An aspartate near the start of the target's chain places a negative charge at the edge of a largely helical site, otherwise lined with leucines, glutamines and arginines. The target is a DUF3572 domain-containing protein from Rhodobacterales, and the binder is a nanobody.

Target: MERQDIAQTRALQALGWLAGQDGLLDGFLHMSGASLADLRAQAQEPAFLASVLDFILQQDDWVIDCAQALGVAPQEIVDARAILGGGDLRHWT

Starting binder: QLQLVESGGGLVQAGGSMRLSCAASRNIEDLVVGWHRQAPGKQRELVAKIFLLFTIYADSVKGRFTISRDNTKNTVYLQMNSLKVEDTAVYYCAAMEPSSSRPYWGQGTQVTVSS

Here is the predicted structure of the unmutated complex.
Amino acid sequence: MERQDIAQTRALQALGWLAGQDGLLDGFLHMSGASLADLRAQAQEPAFLASVLDFILQQDDWVIDCAQALGVAPQEIVDARAILGGGDLRHWT
Amino acid sequence: QLQLVESGGGLVQAGGSMRLSCAASRNIEDLVVGWHRQAPGKQRELVAKIFLLFTIYADSVKGRFTISRDNTKNTVYLQMNSLKVEDTAVYYCAAMEPSSSRPYWGQGTQVTVSS
């Protein structure tokens, strides 16, 4: 319970960071098929939060920048994704 | 150091409404803030979280509860409508700072829903 709650919080923080990154945000929306309005509605879904982390994890520079903005080690982004689990990652490939 | 003080709990009839407040000792704009609850004999469970414009609700409260914040007052609210007996619990405010692996907790406020 505590691990899942923390992982959800990390993913939510990462979404907040992504929402402030104009170019990356556009890339995520394009890849996922989501609209900007969908971000608020979809934040409740574990699969959506997982997809946000998967997008960020595509590039080491993005992971580092996100982790720095959140004040956490990059490994915490990786760990949060693993703990969330689920999500249909085939949609992104 | 962050301190959280809950208020607004009490006794209410089923079907009624109640608003909880969580006053923070400093600015909460960049924090993930939420409400958890613990019913007698059960484990503590998430009720709702808010971060920026994003909100997350437990399935059991969706459509009935609304989390909100007033950053100018460093306060987070939980508006609880259509209350049920199973909503009876101690409600805790929690906040997680950036760079922290553990949330700060308030002392809790009792909500009792009578049939």
């Amino acid at each position: 319970m505590e691990r899942q709650d923390i992982a959800q919080t990390r993913a939510l923080q990462a979404l907040g960071w992504l929402a402030g990154q104009d170019g990356l945000l556009d890339g995520f929306l394009h890849m996922s098929g989501a609209s900007l309005a969908d971000l608020r509605a979809q934040a409740q879904e574990p699969a959506f939060l997982a997809s946000v982390l998967d997008f960020i994890l595509q590039q080491d520079d993005w992971v580092i920048d996100c982790a720095q903005a959140l004040g956490v080690a990059p490994q915490e982004i990786v760990d949060a994704r693993a703990i969330l689990g689920g999500g249909d990652l085939r949609h992104w490939t | 150091q962050l301190q959280l003080v809950e208020s607004g709990g009490g006794l209410v009839q089923a079907g009624g409404s109640m608003r909880l407040s969580c006053a923070a000792s400093r600015n909460i704009e960049d924090l993930v803030v939420g409400w958890h609850r613990q019913a007698p004999g059960k484990q503590r469970e998430l009720v709702a979280k808010i971060f920026l414009l994003f909100t997350i609700y437990a399935d059991s409260v969706k459509g009935r509860f609304t989390i909100s914040r007033d950053n100018t007052k460093n306060t987070v609210y939980l508006q609880m409508n259509s209350l049920k007996v199973e909503d009876t619990a101690v409600y805790y405010c929690a906040a997680m700072e950036p760079s922290s692996s553990r949330p700060y907790w308030g002392q809790g406020t009792q909500v009792t829903v009578s049939s």

All structures here, and all judgments about binding, are computed rather than measured. Numbering runs sequentially along each chain, without an antibody scheme.

That aspartate is D5. The binder's K49, in CDR2, forms a salt bridge with it and hydrogen-bonds to its backbone and to target Q8 and T9. Also in CDR2, F51, F54 and I56 gather around target L12, while L53 lies against target R40. V32 in CDR1 and M96 in CDR3 meet target T9, and the backbone of binder S100 hydrogen-bonds to target R10. Each variant is built on, and compared with, the best so far, called the working design.

Were the binder to take on K49S+L53D+F54S, the predicted result would be weaker binding. S49 loses the lysine's bonds to target D5, Q8 and T9, and D53 leaves target R40. S54 trades a broad nonpolar contact for a hydrogen bond to target Q44, and the binder sits differently. These short side chains probably cannot supply the same reach or burial, though their effects cannot be separated.

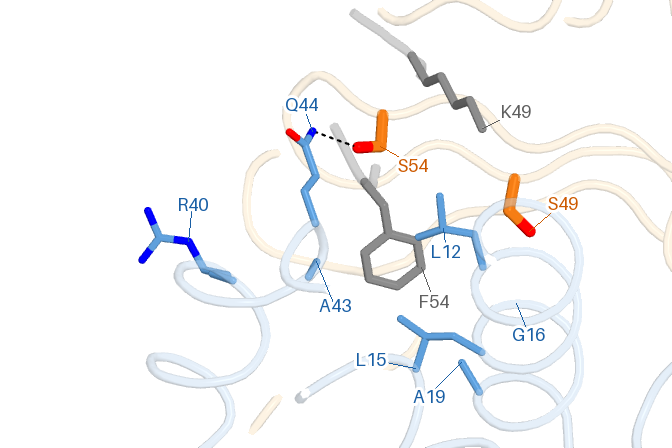
Binder F54S and K49S near target L12, L15, R40 and Q44, with old side chains gray, new ones orange and target residues blue. In every panel, a dashed line is a polar contact in that particular model; only those that persist from model to model count as bonds in the text.

In CDR1, V32Y is predicted to weaken binding greatly. The valine fits against target T9 and Q13, whereas with tyrosine the binder cannot be placed reliably. A large ring may simply lack room so close to the helix.

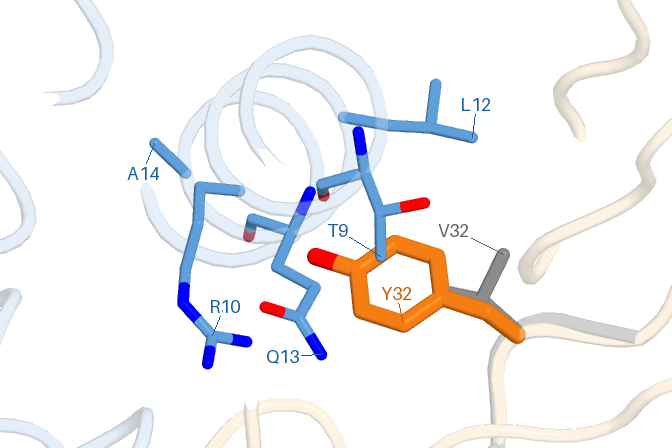
Binder V32Y, laid onto the earlier design's pose, beside target T9, L12 and Q13.

The computed verdict on F51Q+L53F+S100G is sharply reduced binding. Beforehand, F51 rests on target L12 and Q13, L53 meets target R40, and the S100 backbone bonds to target R10. Afterward, no dependable arrangement emerges. Losing the aromatic cover on target L12 is one plausible cause.

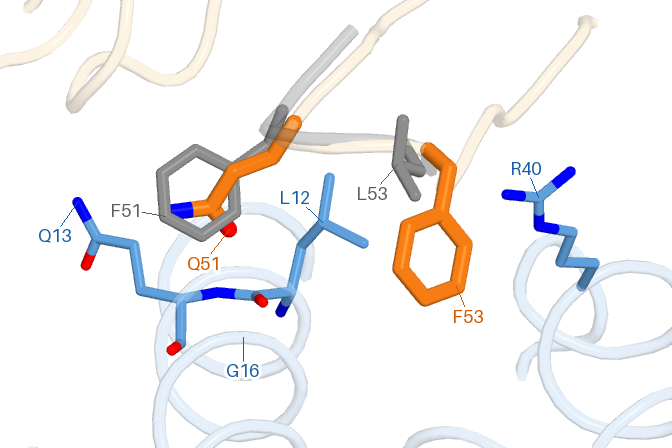
Binder F51Q and L53F with target L12, Q13, G16 and R40.

Note that L31F+L53E+T55P is expected to weaken the complex. Binder position 31 has no lasting contact either way, and P55 only grazes the target. E53 keeps the packing against target R40 and adds a salt bridge to it. Yet despite some extra CDR2 packing, the bridge from K49 to target D5 and the bond from S100 to target R10 disappear. A new charge pair must be weighed against losses elsewhere.

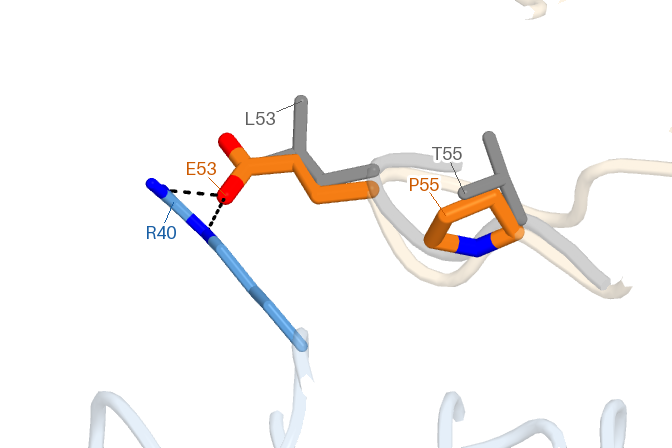
Binder T55P and L53E beside target R40.

With I56M+S100P+S101G, the binder would suffer a large predicted loss of binding. I56 originally lies among target Q8, L12 and Q44, while S100 bonds to target R10 and S101 brushes it. The variant has no trustworthy placement. Flexible methionine may fit less well than branched isoleucine, and proline may distort the CDR3 backbone.

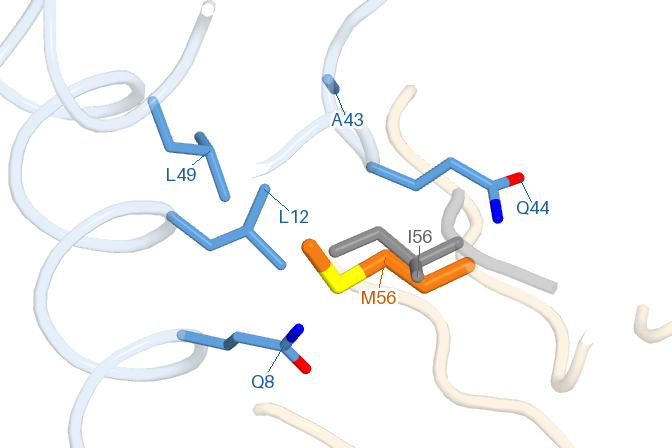
Binder I56M among target Q8, L12, Q44 and L49.

Spanning CDR2 and CDR3, I56Q+S100W weakens modelled binding severely. With no reliable complex, the packing of position 56 and the backbone bond of position 100 cannot be followed. Glutamine would put a polar amide beside target L12, and tryptophan would add bulk near target R10. Either could be responsible.

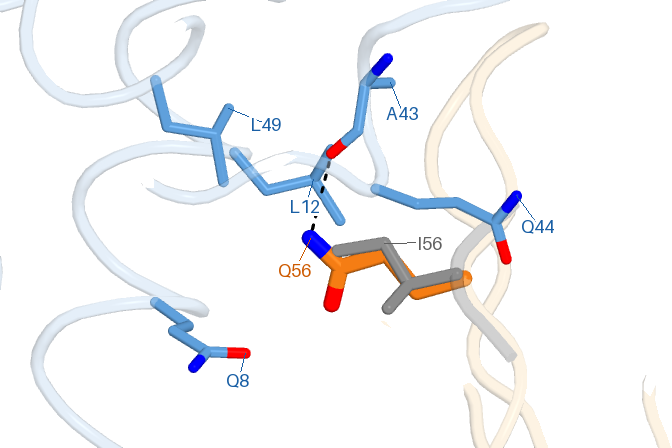
Binder I56Q among target Q8, L12, A43 and Q44.

For V32S, the predicted verdict is much reduced binding. Valine's contact with target T9 and Q13 gives way to an uncertain placement of the whole binder. Since small, polar serine and bulky tyrosine both fare badly alone, this position appears to need a compact, nonpolar side chain.

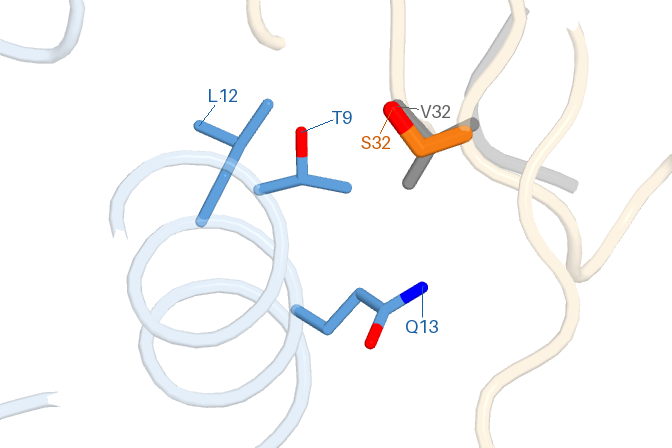
Binder V32S beside target T9, L12 and Q13.

Note that L52R is expected to leave the complex about as strong as before. Leucine only skims target G16, whereas arginine hydrogen-bonds to its backbone, and binder M96 picks up target M1. The new bond may do little more than replace bonds to water. The starting sequence remains the working design.

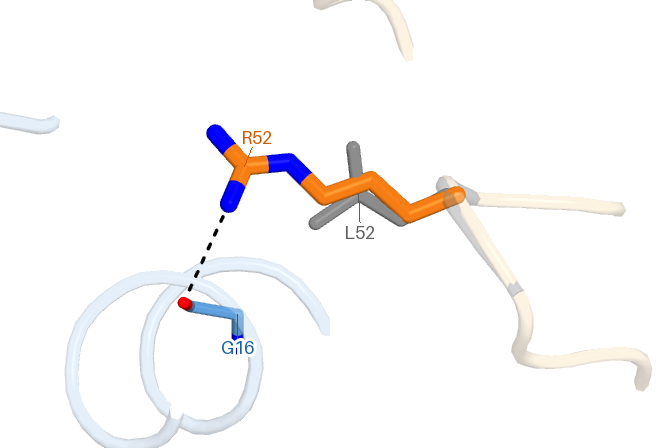
Binder L52R beside target G16.

Were the binder to adopt L53W+I56M, predicted binding would fall steeply. L53 normally meets target R40, and I56 meets target Q8, L12 and Q44, but the variant's contacts cannot be assigned. I56M again accompanies a large loss, which casts suspicion on it without isolating it from the bulky tryptophan.

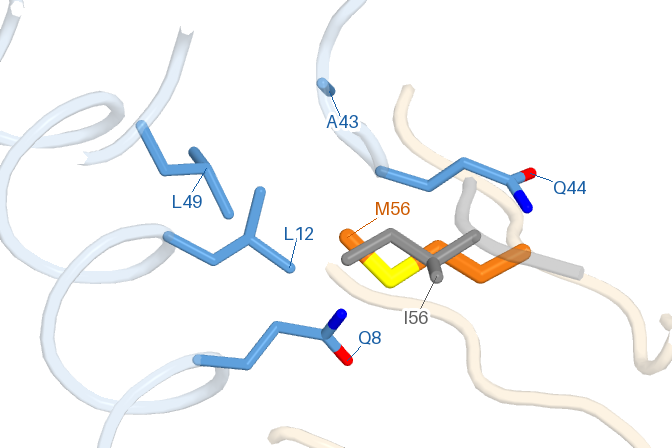
Binder I56M with target Q8, L12, A43 and Q44.

In CDR3, P98R+S99G is predicted to strengthen binding. The original proline and serine hardly reach target L70. Now R98 lies against that leucine, and G99 forms a backbone-to-backbone hydrogen bond with it. Removing a rigid proline and adding a flexible glycine plausibly lets the loop settle onto the helix end. Both replacements enter the working design.

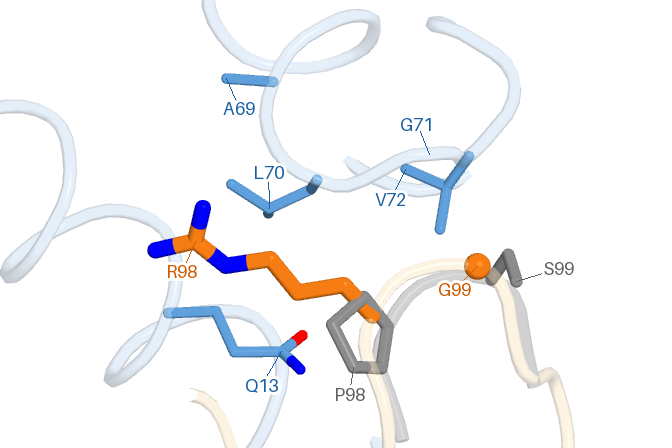
Binder P98R and S99G near target Q13, A69, L70 and G71.

The computed verdict on L53H+F54P is far weaker binding. L53 had rested on target R40, and F54 had filled a hollow involving target L15, L39 and A43. No convincing complex remains. Proline cannot match the phenyl ring's reach and may also bend CDR2, although histidine could share the blame.

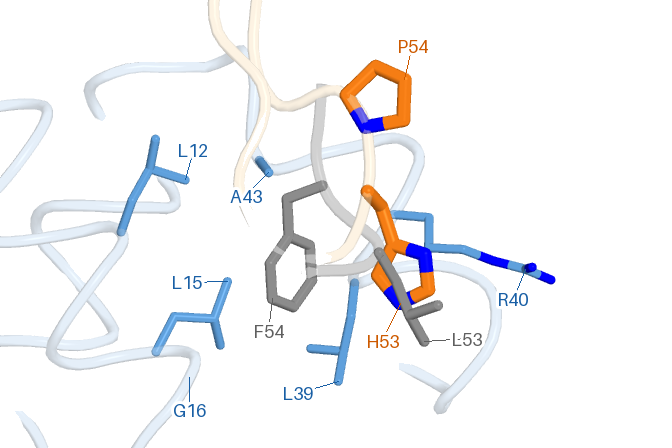
Binder F54P and L53H, laid onto the earlier design's pose, near target L12, L15, L39, R40 and A43.

Note that F51Y+L53F is expected to loosen the complex. Y51 keeps the contacts with target L12 and Q13, while F53 still lies on target R40 and gains a backbone hydrogen bond to it. These contacts do not explain the decline.

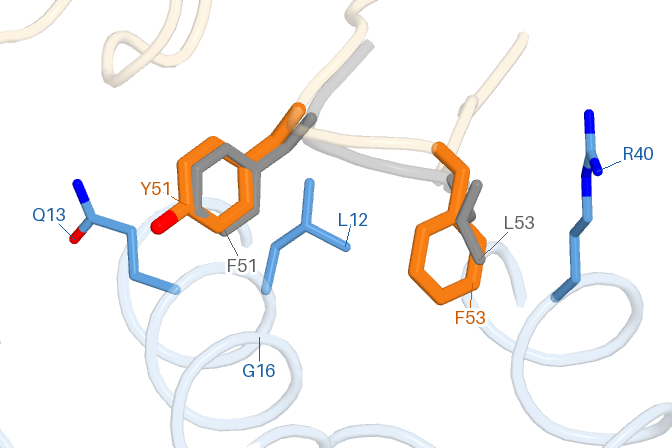
Binder F51Y and L53F with target L12, Q13, G16 and R40.

If the binder took on L52N, the predicted result would be poorer binding. In the working design, L52 leans on target G16. Asparagine gives up that contact, and neighboring L53 comes away from target R40. Since arginine was tolerated earlier, the trouble may be asparagine's short polar side chain, with little nonpolar surface to offer.

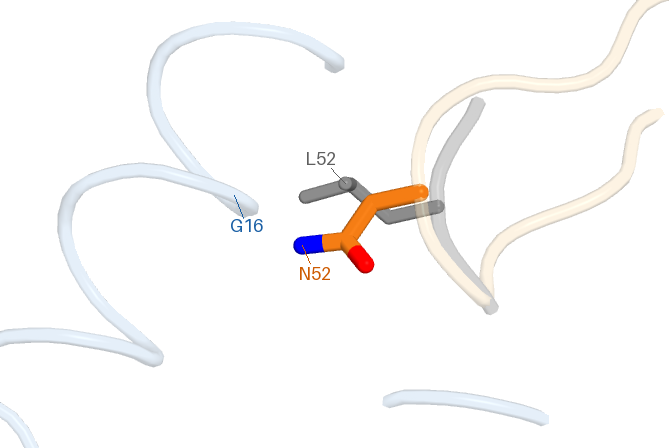
Binder L52N beside target G16.

At the edge of the interface, S101T strengthens modelled binding. Serine lightly touches target I6 and R10, and threonine does the same while also brushing target E76. Such faint contacts do not account for the gain, though threonine's branching might steady the loop. S101T joins the working design.

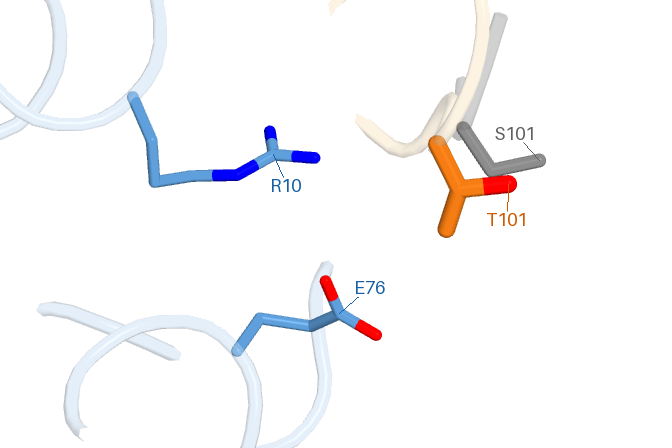
Binder S101T near target R10 and E76.

The predicted verdict on G99Q is reduced binding. Glutamine preserves the backbone bond to target L70 and adds packing against target G71. Elsewhere, K49 gains packing with target Q8, while I56 loses target Q44. The contacts give no clear cause, but the loop may prefer a shape that glycine adopts more easily.

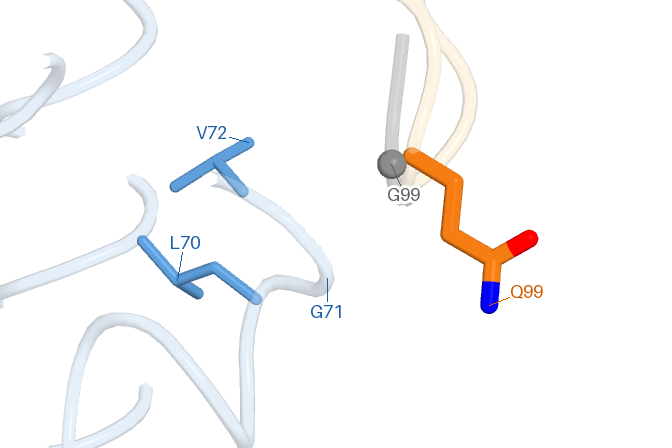
Binder G99Q beside target L70, G71 and V72.

Note that T55P+R98P+T101S is expected to weaken the complex drastically. It removes R98, which contacts target L70 and hydrogen-bonds to the backbone of target A69, and reverses the favorable replacement at binder position 101. It also puts proline into CDR2, where T55 grazed target Q44. The binder's placement becomes uncertain, perhaps because both loops are constrained.

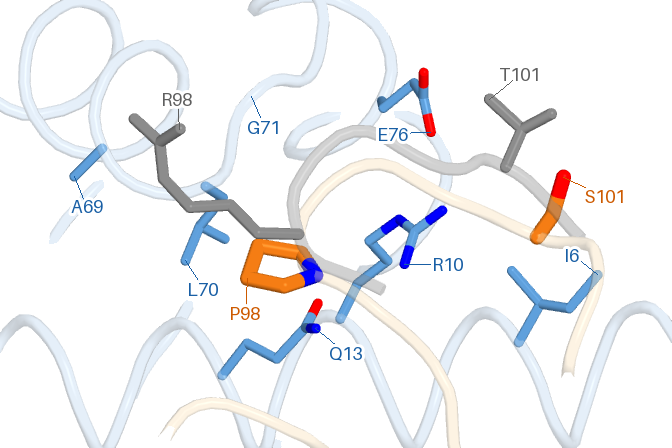
Binder R98P and T101S near target R10, A69, L70 and E76.

Were the binder to take on L52R+R98Y+S100D, predicted binding would improve. R52, like leucine, only skims target G16. Y98 gives up the bond to target A69 but spans target Q13 and L70. D100 retains the backbone bond to target R10, and its negative charge may suit that arginine, though no salt bridge appears. Meanwhile K49 gains packing with target Q8, and F54 loses target L12. The earlier neutrality of L52R points toward CDR3 as the source of the gain, but neither replacement there is isolated. All three are kept.

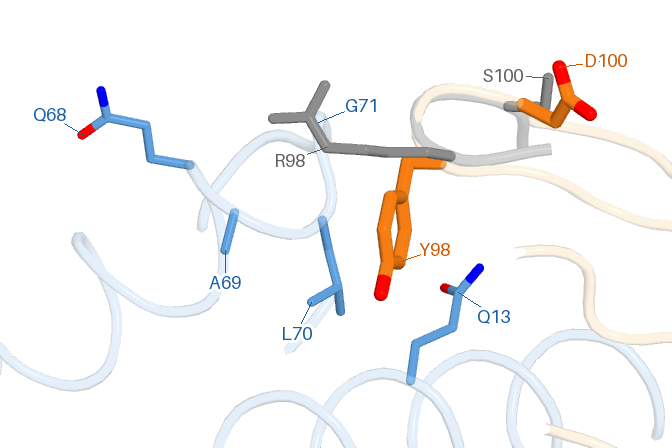
Binder R98Y and S100D with target Q13, A69, L70 and G71.

The best design overall carries L52R+P98Y+S99G+S100D+S101T and is predicted to bind far better than the start, with a confidently modelled interface.

Final binder: QLQLVESGGGLVQAGGSMRLSCAASRNIEDLVVGWHRQAPGKQRELVAKIFRLFTIYADSVKGRFTISRDNTKNTVYLQMNSLKVEDTAVYYCAAMEYGDTRPYWGQGTQVTVSS

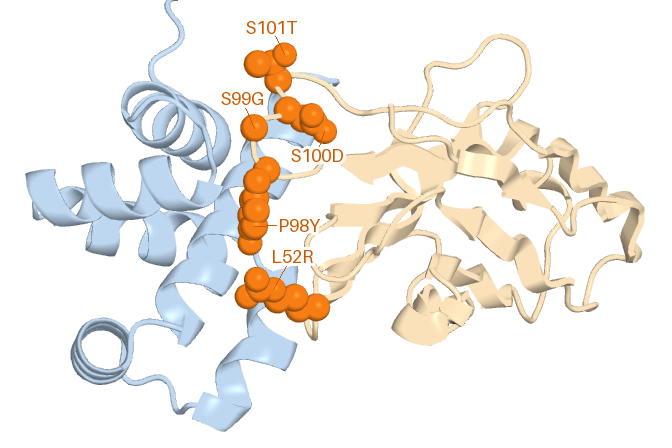
The whole final complex, with the target pale blue, the binder pale orange and side chains that differ from the start as orange spheres.

The predictions favor a binder that preserves its CDR2 core. K49 supplies a long, positive side chain for target D5, Q8 and T9. Aromatic F51 and branched I56 cover target L12, F54 sits among target L15, L39, R40 and A43, and L53 lies along target R40. These positions were changed only in combinations, so the evidence supports them as a group. The case for a small hydrophobic residue at binder position 32 is more direct. Around this core, binder M96 and P103 meet target I6, while framework H36 and Q43 reach target D5 and M1, respectively.

The predicted room for improvement lies mainly in CDR3: a large side chain such as tyrosine at 98 against target L70, glycine at 99 for a close backbone approach, a residue such as aspartate at 100 that keeps the backbone bond to target R10, and threonine at 101. The predictions argue against bulky or polar residues at binder position 32, asparagine at 52, and combinations that put proline into the contacting loops or trade CDR2's hydrophobic core for polar side chains.